Engineer: The target is a Tsi6 domain-containing protein from Gammaproteobacteria.

Target sequence: MSQEALKLAVCERALLLLQAQPNAFIVPIYTSVEAQLHWLIDYFSGKETDMKRLHTLTFGHYAVRELSPRYGELYAGLNAAFYVAEKTREGVKVDVSLLEDFLATRV

Starting binder: SRLRRRARELLERGERALRRAEGSKQPRLVRRARRAAREMRRLLADESGAGRKRLRNAYFYLFPVVSILEVALAQEQ

Analyst: Every structure and effect on binding here is a prediction model's presumably reasonable guess, not a measurement.

Engineer: The first mutant is p.Val65Leu/p.Ile68Gln, in the binder's third helix. Both old residues rest on target Val64, and Ile68 also meets target His61 and Phe82. What happens?

Analyst: The modelled interaction gets much weaker, and the binder cannot be placed reliably. A polar glutamine may suit this largely hydrophobic patch poorly, or leucine may crowd it. The starting design remains the baseline.

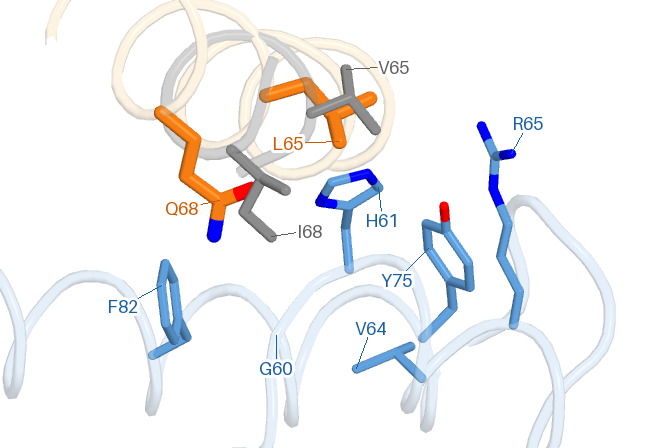
Binder swaps p.Val65Leu/p.Ile68Gln, with old side chains gray, new ones orange, and target residues, including His61, Val64 and Phe82, blue. The close-ups each come from a single predicted structure, whose polar contacts are dashed; the text counts only contacts that most of the models share.

Engineer: What about p.Phe63Leu/p.Val65Gly? Binder Phe63, also in helix 3, lies against target Phe82, Tyr83, Glu86 and Lys87, and Val65 against target Val64.

Analyst: The predicted interaction is far weaker, with no dependable arrangement. Both swaps remove hydrophobic bulk, and glycine may also loosen the helix.

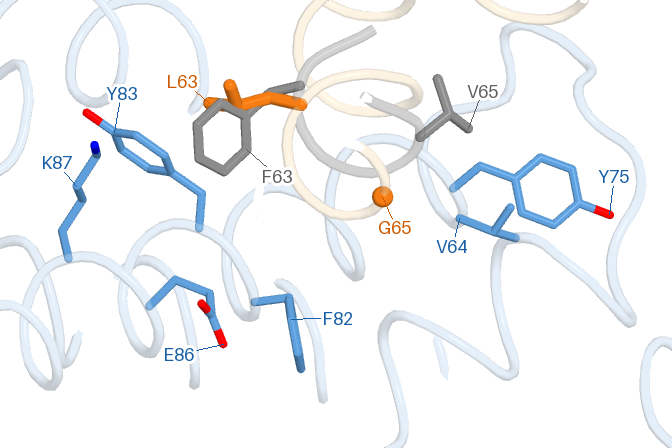
Swaps p.Phe63Leu/p.Val65Gly with target Val64, Phe82, Tyr83, Glu86 and Lys87.

Engineer: In p.Arg32Lys/p.Ser67Thr, binder Arg32 in helix 2 hydrogen-bonds to the target's Tyr75 and the backbone of its Val64 and Leu67, and touches its Val64 and Pro69. Binder Ser67 touches target Phe82. How does it fare?

Analyst: The modelled interaction gets stronger, making this the baseline. Lys32 keeps both backbone bonds and the Val64 contact, while Thr67 reaches target Glu86 as well as Phe82. Threonine's extra methyl may improve packing, though neither swap is tested alone.

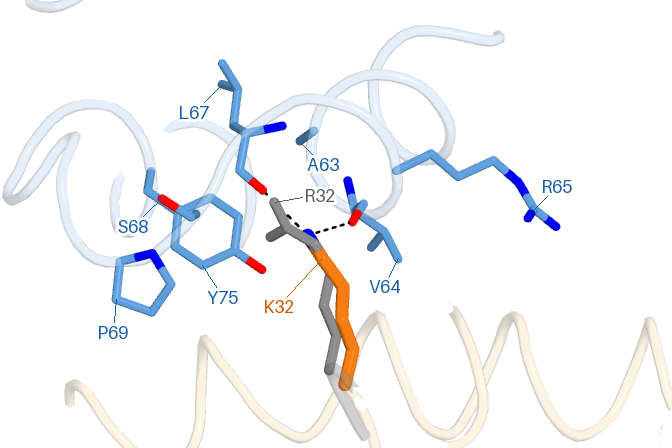
Swap p.Arg32Lys beside target Val64, Leu67, Pro69 and Tyr75.

Engineer: And p.Phe60Tyr/p.Phe63Lys? Binder Phe60, in helix 3, sits among target Asn79, Ala80, Tyr83, Leu98, Leu99 and Phe102, and Phe63 covers the neighbouring patch around target Tyr83.

Analyst: That greatly weakens the modelled interaction, leaving no trustworthy pose. The mostly nonpolar pocket may not accept a hydroxyl, and lysine probably cannot replace a ring's broad face.

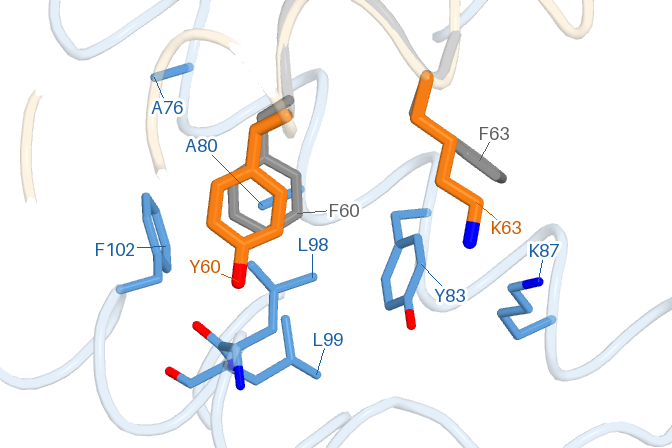
Mutant p.Phe60Tyr/p.Phe63Lys laid onto the earlier pose, with target Ala80, Tyr83, Lys87, Leu98 and Phe102.

Engineer: Take p.Leu3Phe/p.Arg52Gln. Binder Leu3 in helix 1 grazes target Leu98, and Arg52 in helix 3 forms a salt bridge with target Asp101.

Analyst: The interaction comes out much weaker in the prediction. Phe3 settles against Leu98, but Gln52 offers Asp101 only a hydrogen bond. Binder Lys32 also loses contacts with target Val64 and Leu67, as does binder Tyr59 with target Tyr83. Losing the charge pair may be costly, or the new ring may shift the binder.

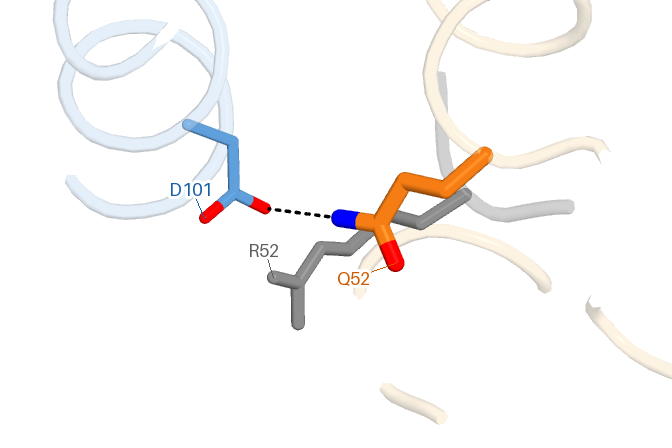
Swap p.Arg52Gln beside target Asp101.

Engineer: What does p.Leu29Asp/p.Tyr61Leu do? Binder Leu29 in helix 2 brushes target Val64 and Arg65, and Tyr61 in helix 3 lies on target Pro69, Tyr75 and Ala76.

Analyst: It makes the modelled interaction far weaker. No reliable pose emerges, so contacts cannot explain why, though aspartate is generally a poor helix former.

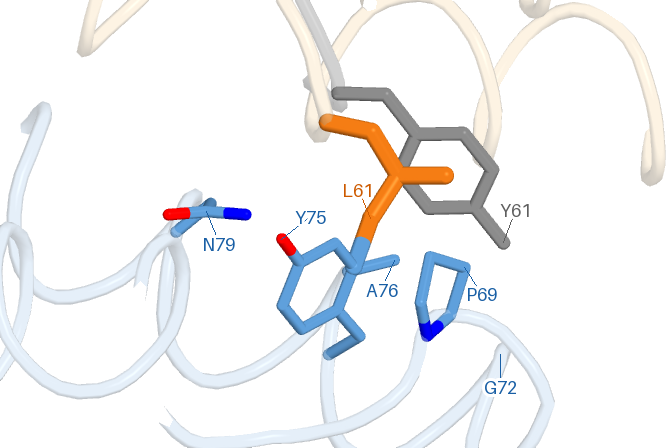
Swap p.Tyr61Leu with target Pro69, Tyr75 and Ala76.

Engineer: Next is p.Pro64Ala/p.Val71Glu, in helix 3. Binder Pro64 touches target Val64, Asn79 and Phe82, while Val71 has no consistent partner.

Analyst: The predicted interaction strengthens, and both swaps join the baseline. Ala64 keeps only Phe82. Glu71 hydrogen-bonds to target His61 and pairs with target Arg89, despite the like charge of target Glu86 nearby. Binder Arg41 takes over from Arg6 at target Asp95. The gain could reflect the new polar contacts or a more regular helix without proline.

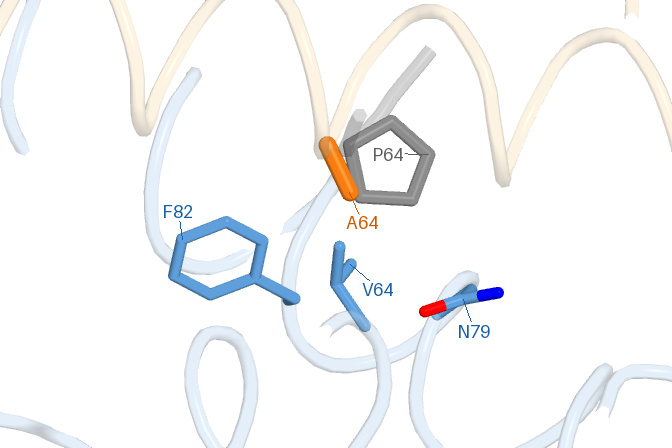
Swap p.Pro64Ala with target Val64, Asn79 and Phe82.

Engineer: How about p.Arg56His/p.Phe60Thr? Binder Arg56, in helix 3, lies along the target's Leu98 and Phe102, salt-bridges its Asp101 and hydrogen-bonds to its Thr105. Binder Phe60 fills the adjacent pocket.

Analyst: The modelled interaction becomes much weaker, and the binder sits differently. His56 only skims target Glu86, while Thr60 bonds to it and touches target Tyr83. Threonine is probably too small and polar to anchor that pocket, although histidine may contribute.

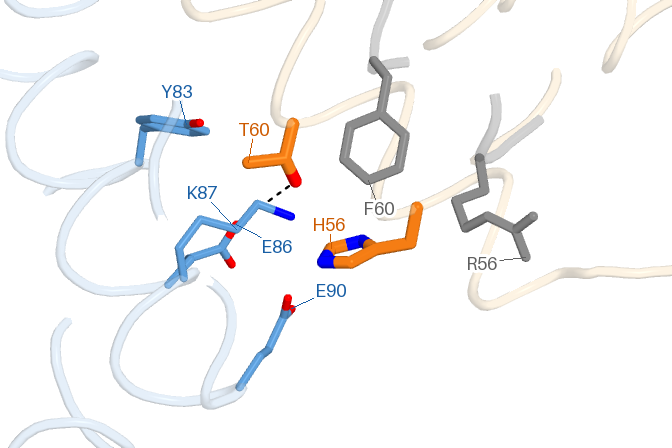
Swaps p.Arg56His/p.Phe60Thr, with the old binder laid onto the new pose near target Tyr83, Glu86, Lys87 and Glu90.

Engineer: Consider p.Tyr61Phe/p.Phe63Ile. Binder Tyr61 now touches target Tyr75, and Phe63 touches target Tyr83, Glu86 and Lys87.

Analyst: Here the computed interaction gets weaker. Phe61 adds target Val64, and binder Lys53 and Asn57 gain contacts with target Glu73, but Ile63 retains only Tyr83. Those additions apparently fail to offset the ring's lost coverage.

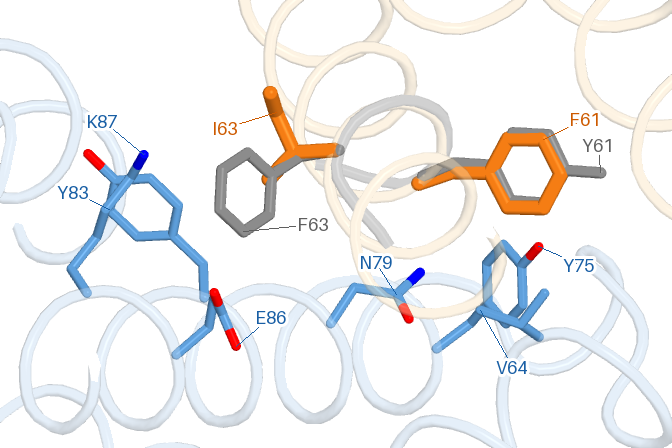
Swaps p.Tyr61Phe/p.Phe63Ile with target Val64, Tyr75, Tyr83, Glu86 and Lys87.

Engineer: And p.Lys53Ala/p.Ile68Arg? Binder Lys53, in helix 3, pairs with target Glu73 and touches target Thr105. Ile68 rests on target His61 and Val64.

Analyst: A far weaker interaction is predicted. Ala53 makes no lasting contact. Arg68 touches and hydrogen-bonds to His61, but sits near target Arg65. Charge repulsion and the missing salt bridge are both plausible causes.

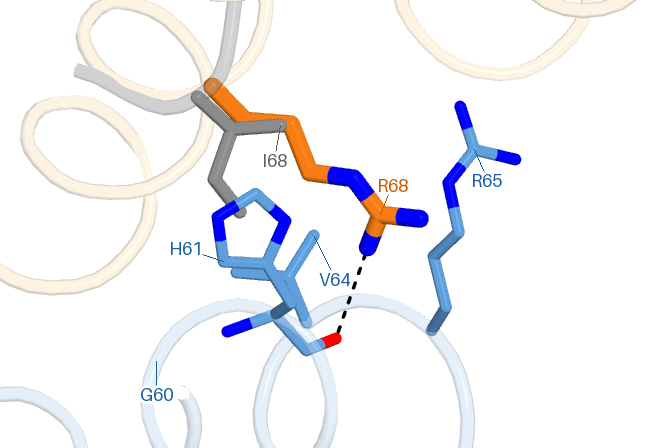
Swap p.Ile68Arg with target Gly60, His61, Val64 and Arg65.

Engineer: What comes of p.Arg56Lys/p.Asn57Asp? Binder Arg56 spans target Leu98, Asp101, Phe102 and Thr105, and Asn57 touches target Ala76.

Analyst: The modelled interaction grows stronger, and this becomes the baseline. Lys56 touches Asp101 and bonds to its backbone, while Asp57 keeps Ala76 but lies near the similarly charged target Glu73. These local contacts don't explain the gain. Elsewhere, binder Arg6 regains target Asp95 and binder Gln26 bonds to target Arg65, which may help.

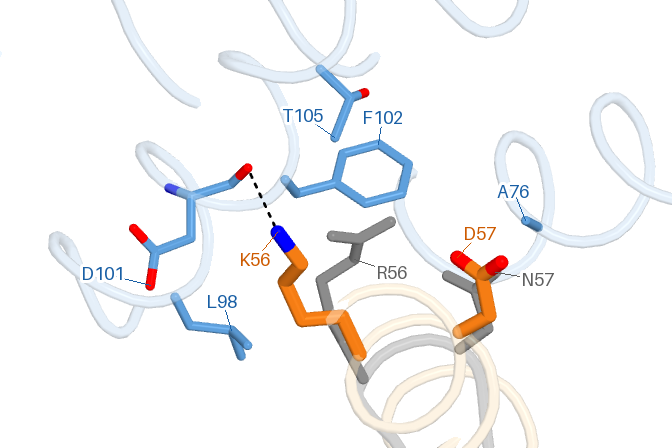
Swaps p.Arg56Lys/p.Asn57Asp with target Ala76, Leu98, Asp101, Phe102 and Thr105.

Engineer: Then p.Gln26Leu/p.Ile68Asn. Binder Gln26 makes that bond from a loop, and Ile68 sits on target His61, Val64 and Phe82.

Analyst: The predicted interaction weakens sharply, in a different pose. Leu26 has no stable partner, and Asn68 only brushes target Val64, Tyr75 and Asn79. Giving up both a hydrogen bond and a hydrophobic contact may let the binder slip.

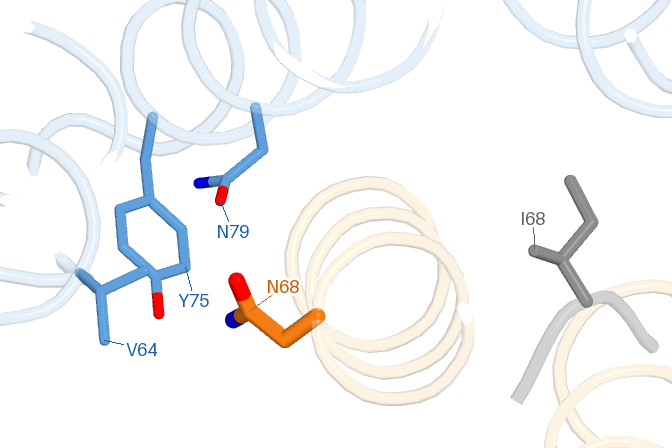
Swap p.Ile68Asn, with the old binder laid onto the new pose near target Val64, Tyr75 and Asn79.

Engineer: What about p.Phe63Asn/p.Ile68Leu? Binder Phe63 covers target Phe82, Tyr83, Glu86 and Lys87, and Ile68 has the contacts just described.

Analyst: Much weaker, as modelled. Leu68 keeps isoleucine's partners, whereas Asn63 has only a hydrogen bond to Glu86. That points to the missing ring, though binder Glu71 also loses its bond to target His61 and leucine may share the blame.

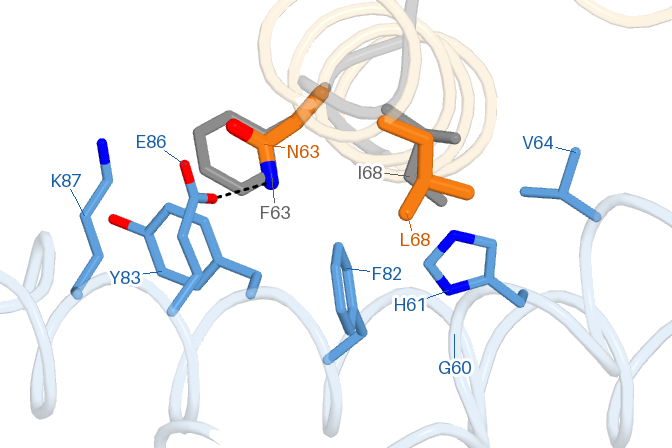
Swaps p.Phe63Asn/p.Ile68Leu with target His61, Val64, Phe82, Tyr83 and Glu86.

Engineer: In p.Arg52His/p.Asp57Glu, binder Arg52 starts out paired with target Asp101, and Asp57 on target Ala76 near Glu73. What is the result?

Analyst: The modelled interaction gets far weaker, and the binder moves. His52 meets target Val107, while Glu57 touches target Arg70 and bonds to the backbone of target Gly72 and Glu73. Histidine, like glutamine earlier, lacks a dependable positive charge, suggesting that the Asp101 salt bridge matters.

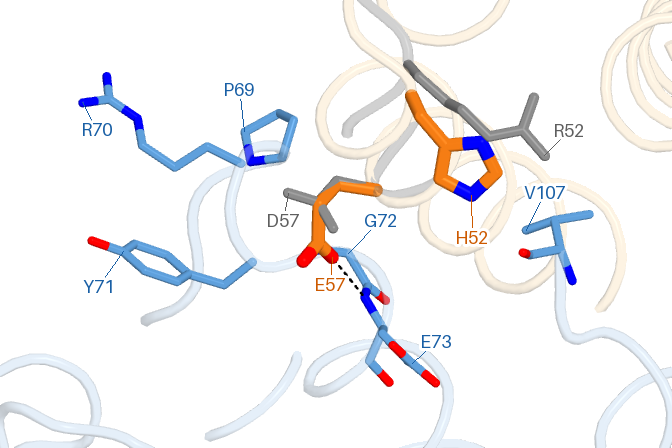
Swaps p.Arg52His/p.Asp57Glu, with the old binder laid onto the new pose near target Arg70, Gly72, Glu73 and Val107.

Engineer: And p.Ala36Ile/p.Tyr61Ala? Binder Ala36 in helix 2 has no regular target contact, and Tyr61 now lies on target Tyr75 and Asn79.

Analyst: This pair strengthens the predicted interaction and is carried forward. Ala61 still touches Tyr75, and Ile36 just reaches it. Binder Lys32 gains a backbone bond to target Leu67, and binder Lys56 a salt bridge to target Asp101. Isoleucine may fill space that tyrosine vacates, so the swaps could depend on each other.

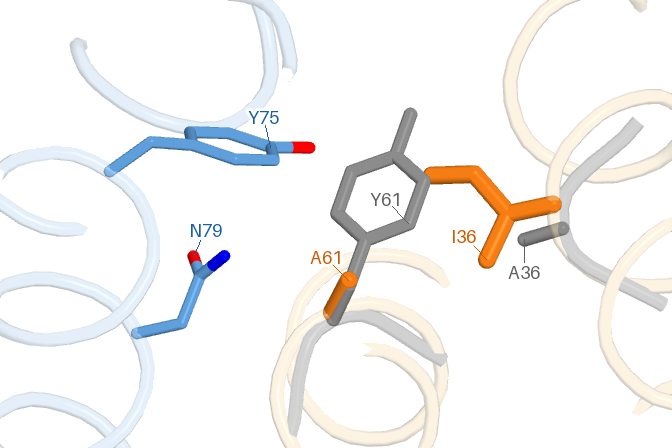
Swaps p.Ala36Ile/p.Tyr61Ala with target Tyr75 and Asn79.

Engineer: How does p.Leu29Lys/p.Ala64Gln fare? Binder Leu29 grazes target Val64 and Arg65, and binder Ala64 touches target Phe82.

Analyst: The interaction is modelled as weaker. Lys29 finds no steady partner. Gln64 keeps Phe82, adds target Val64 and bonds to the backbone of target Gly60, but binder Gln26 loses target Arg65 and binder Lys32 stops leaning on target Val64. Glutamine may crowd the interface, or Arg65 may repel the new lysine.

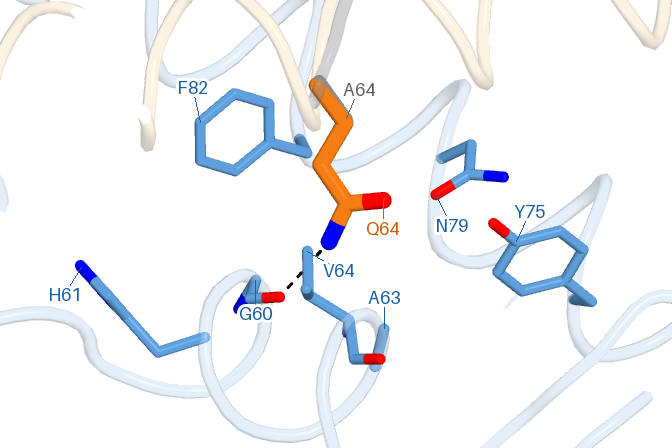
Swap p.Ala64Gln with target Gly60, Val64 and Phe82.

Engineer: What about p.Val30Ala/p.Lys56Leu? Binder Val30 in helix 2 has no consistent target contact. Lys56 pairs with target Asp101, touches target Phe102 and bonds to target Thr105.

Analyst: The modelled interaction gets stronger, and both swaps enter the baseline. Leu56 gives up the polar bonds and nestles against target Leu98, Asp101 and Phe102. Binder Leu3 also settles on Leu98, and binder Leu29 on target Arg65. Nonpolar packing may matter more than charge at position 56, though Ala30 could contribute.

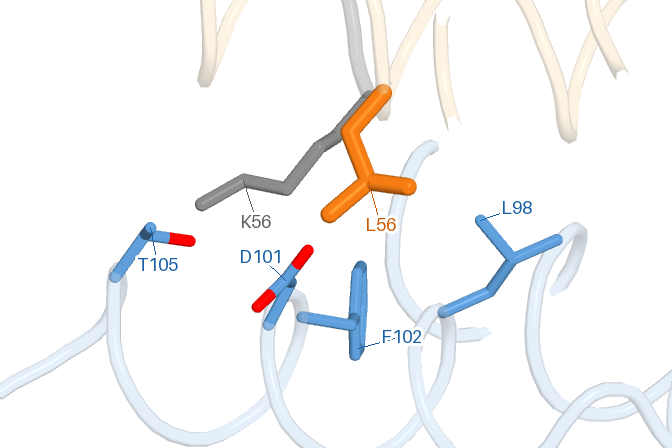
Swap p.Lys56Leu with target Leu98, Asp101, Phe102 and Thr105.

Engineer: Which design is best overall?

Analyst: That last mutant, with this sequence: SRLRRRARELLERGERALRRAEGSKQPRLARKARRIAREMRRLLADESGAGRKRLLDAYFALFAVVTILEEALAQEQ

It carries p.Val30Ala/p.Arg32Lys/p.Ala36Ile/p.Arg56Leu/p.Asn57Asp/p.Tyr61Ala/p.Pro64Ala/p.Ser67Thr/p.Val71Glu. Its modelled interaction is far stronger than the starting design's, and its interface is predicted with confidence.

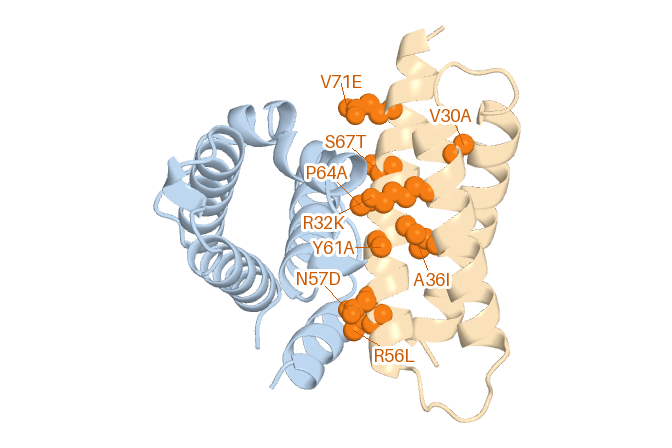
The whole final complex, with the target pale blue, the binder pale orange, and side chains that differ from the start as orange spheres.

Engineer: So what does this target want from a binder?

Analyst: The swaps come in pairs, so single-position lessons are inferences. The predictions favor a hydrophobic face on binder helix 3: Phe60 in the pocket around target Tyr83, Leu98 and Phe102, Phe63 over target Phe82 and Tyr83, and Val65 and Ile68 on target Val64. Binder Leu56 and Tyr59 extend that face across target Leu98. They also favor small side chains at binder positions 64 and 61, the latter alongside Ile36, and threonine at 67.

Around this core, the favored design pairs binder Arg52 with target Asp101 and binder Lys53 with target Glu73, while binder Lys32 bonds to the target backbone and binder Glu71 to target His61. The predictions argue against replacing the binder's phenylalanines at 60 and 63, putting polar residues at 68, resizing Val65, or removing the positive charges at 52 and 53.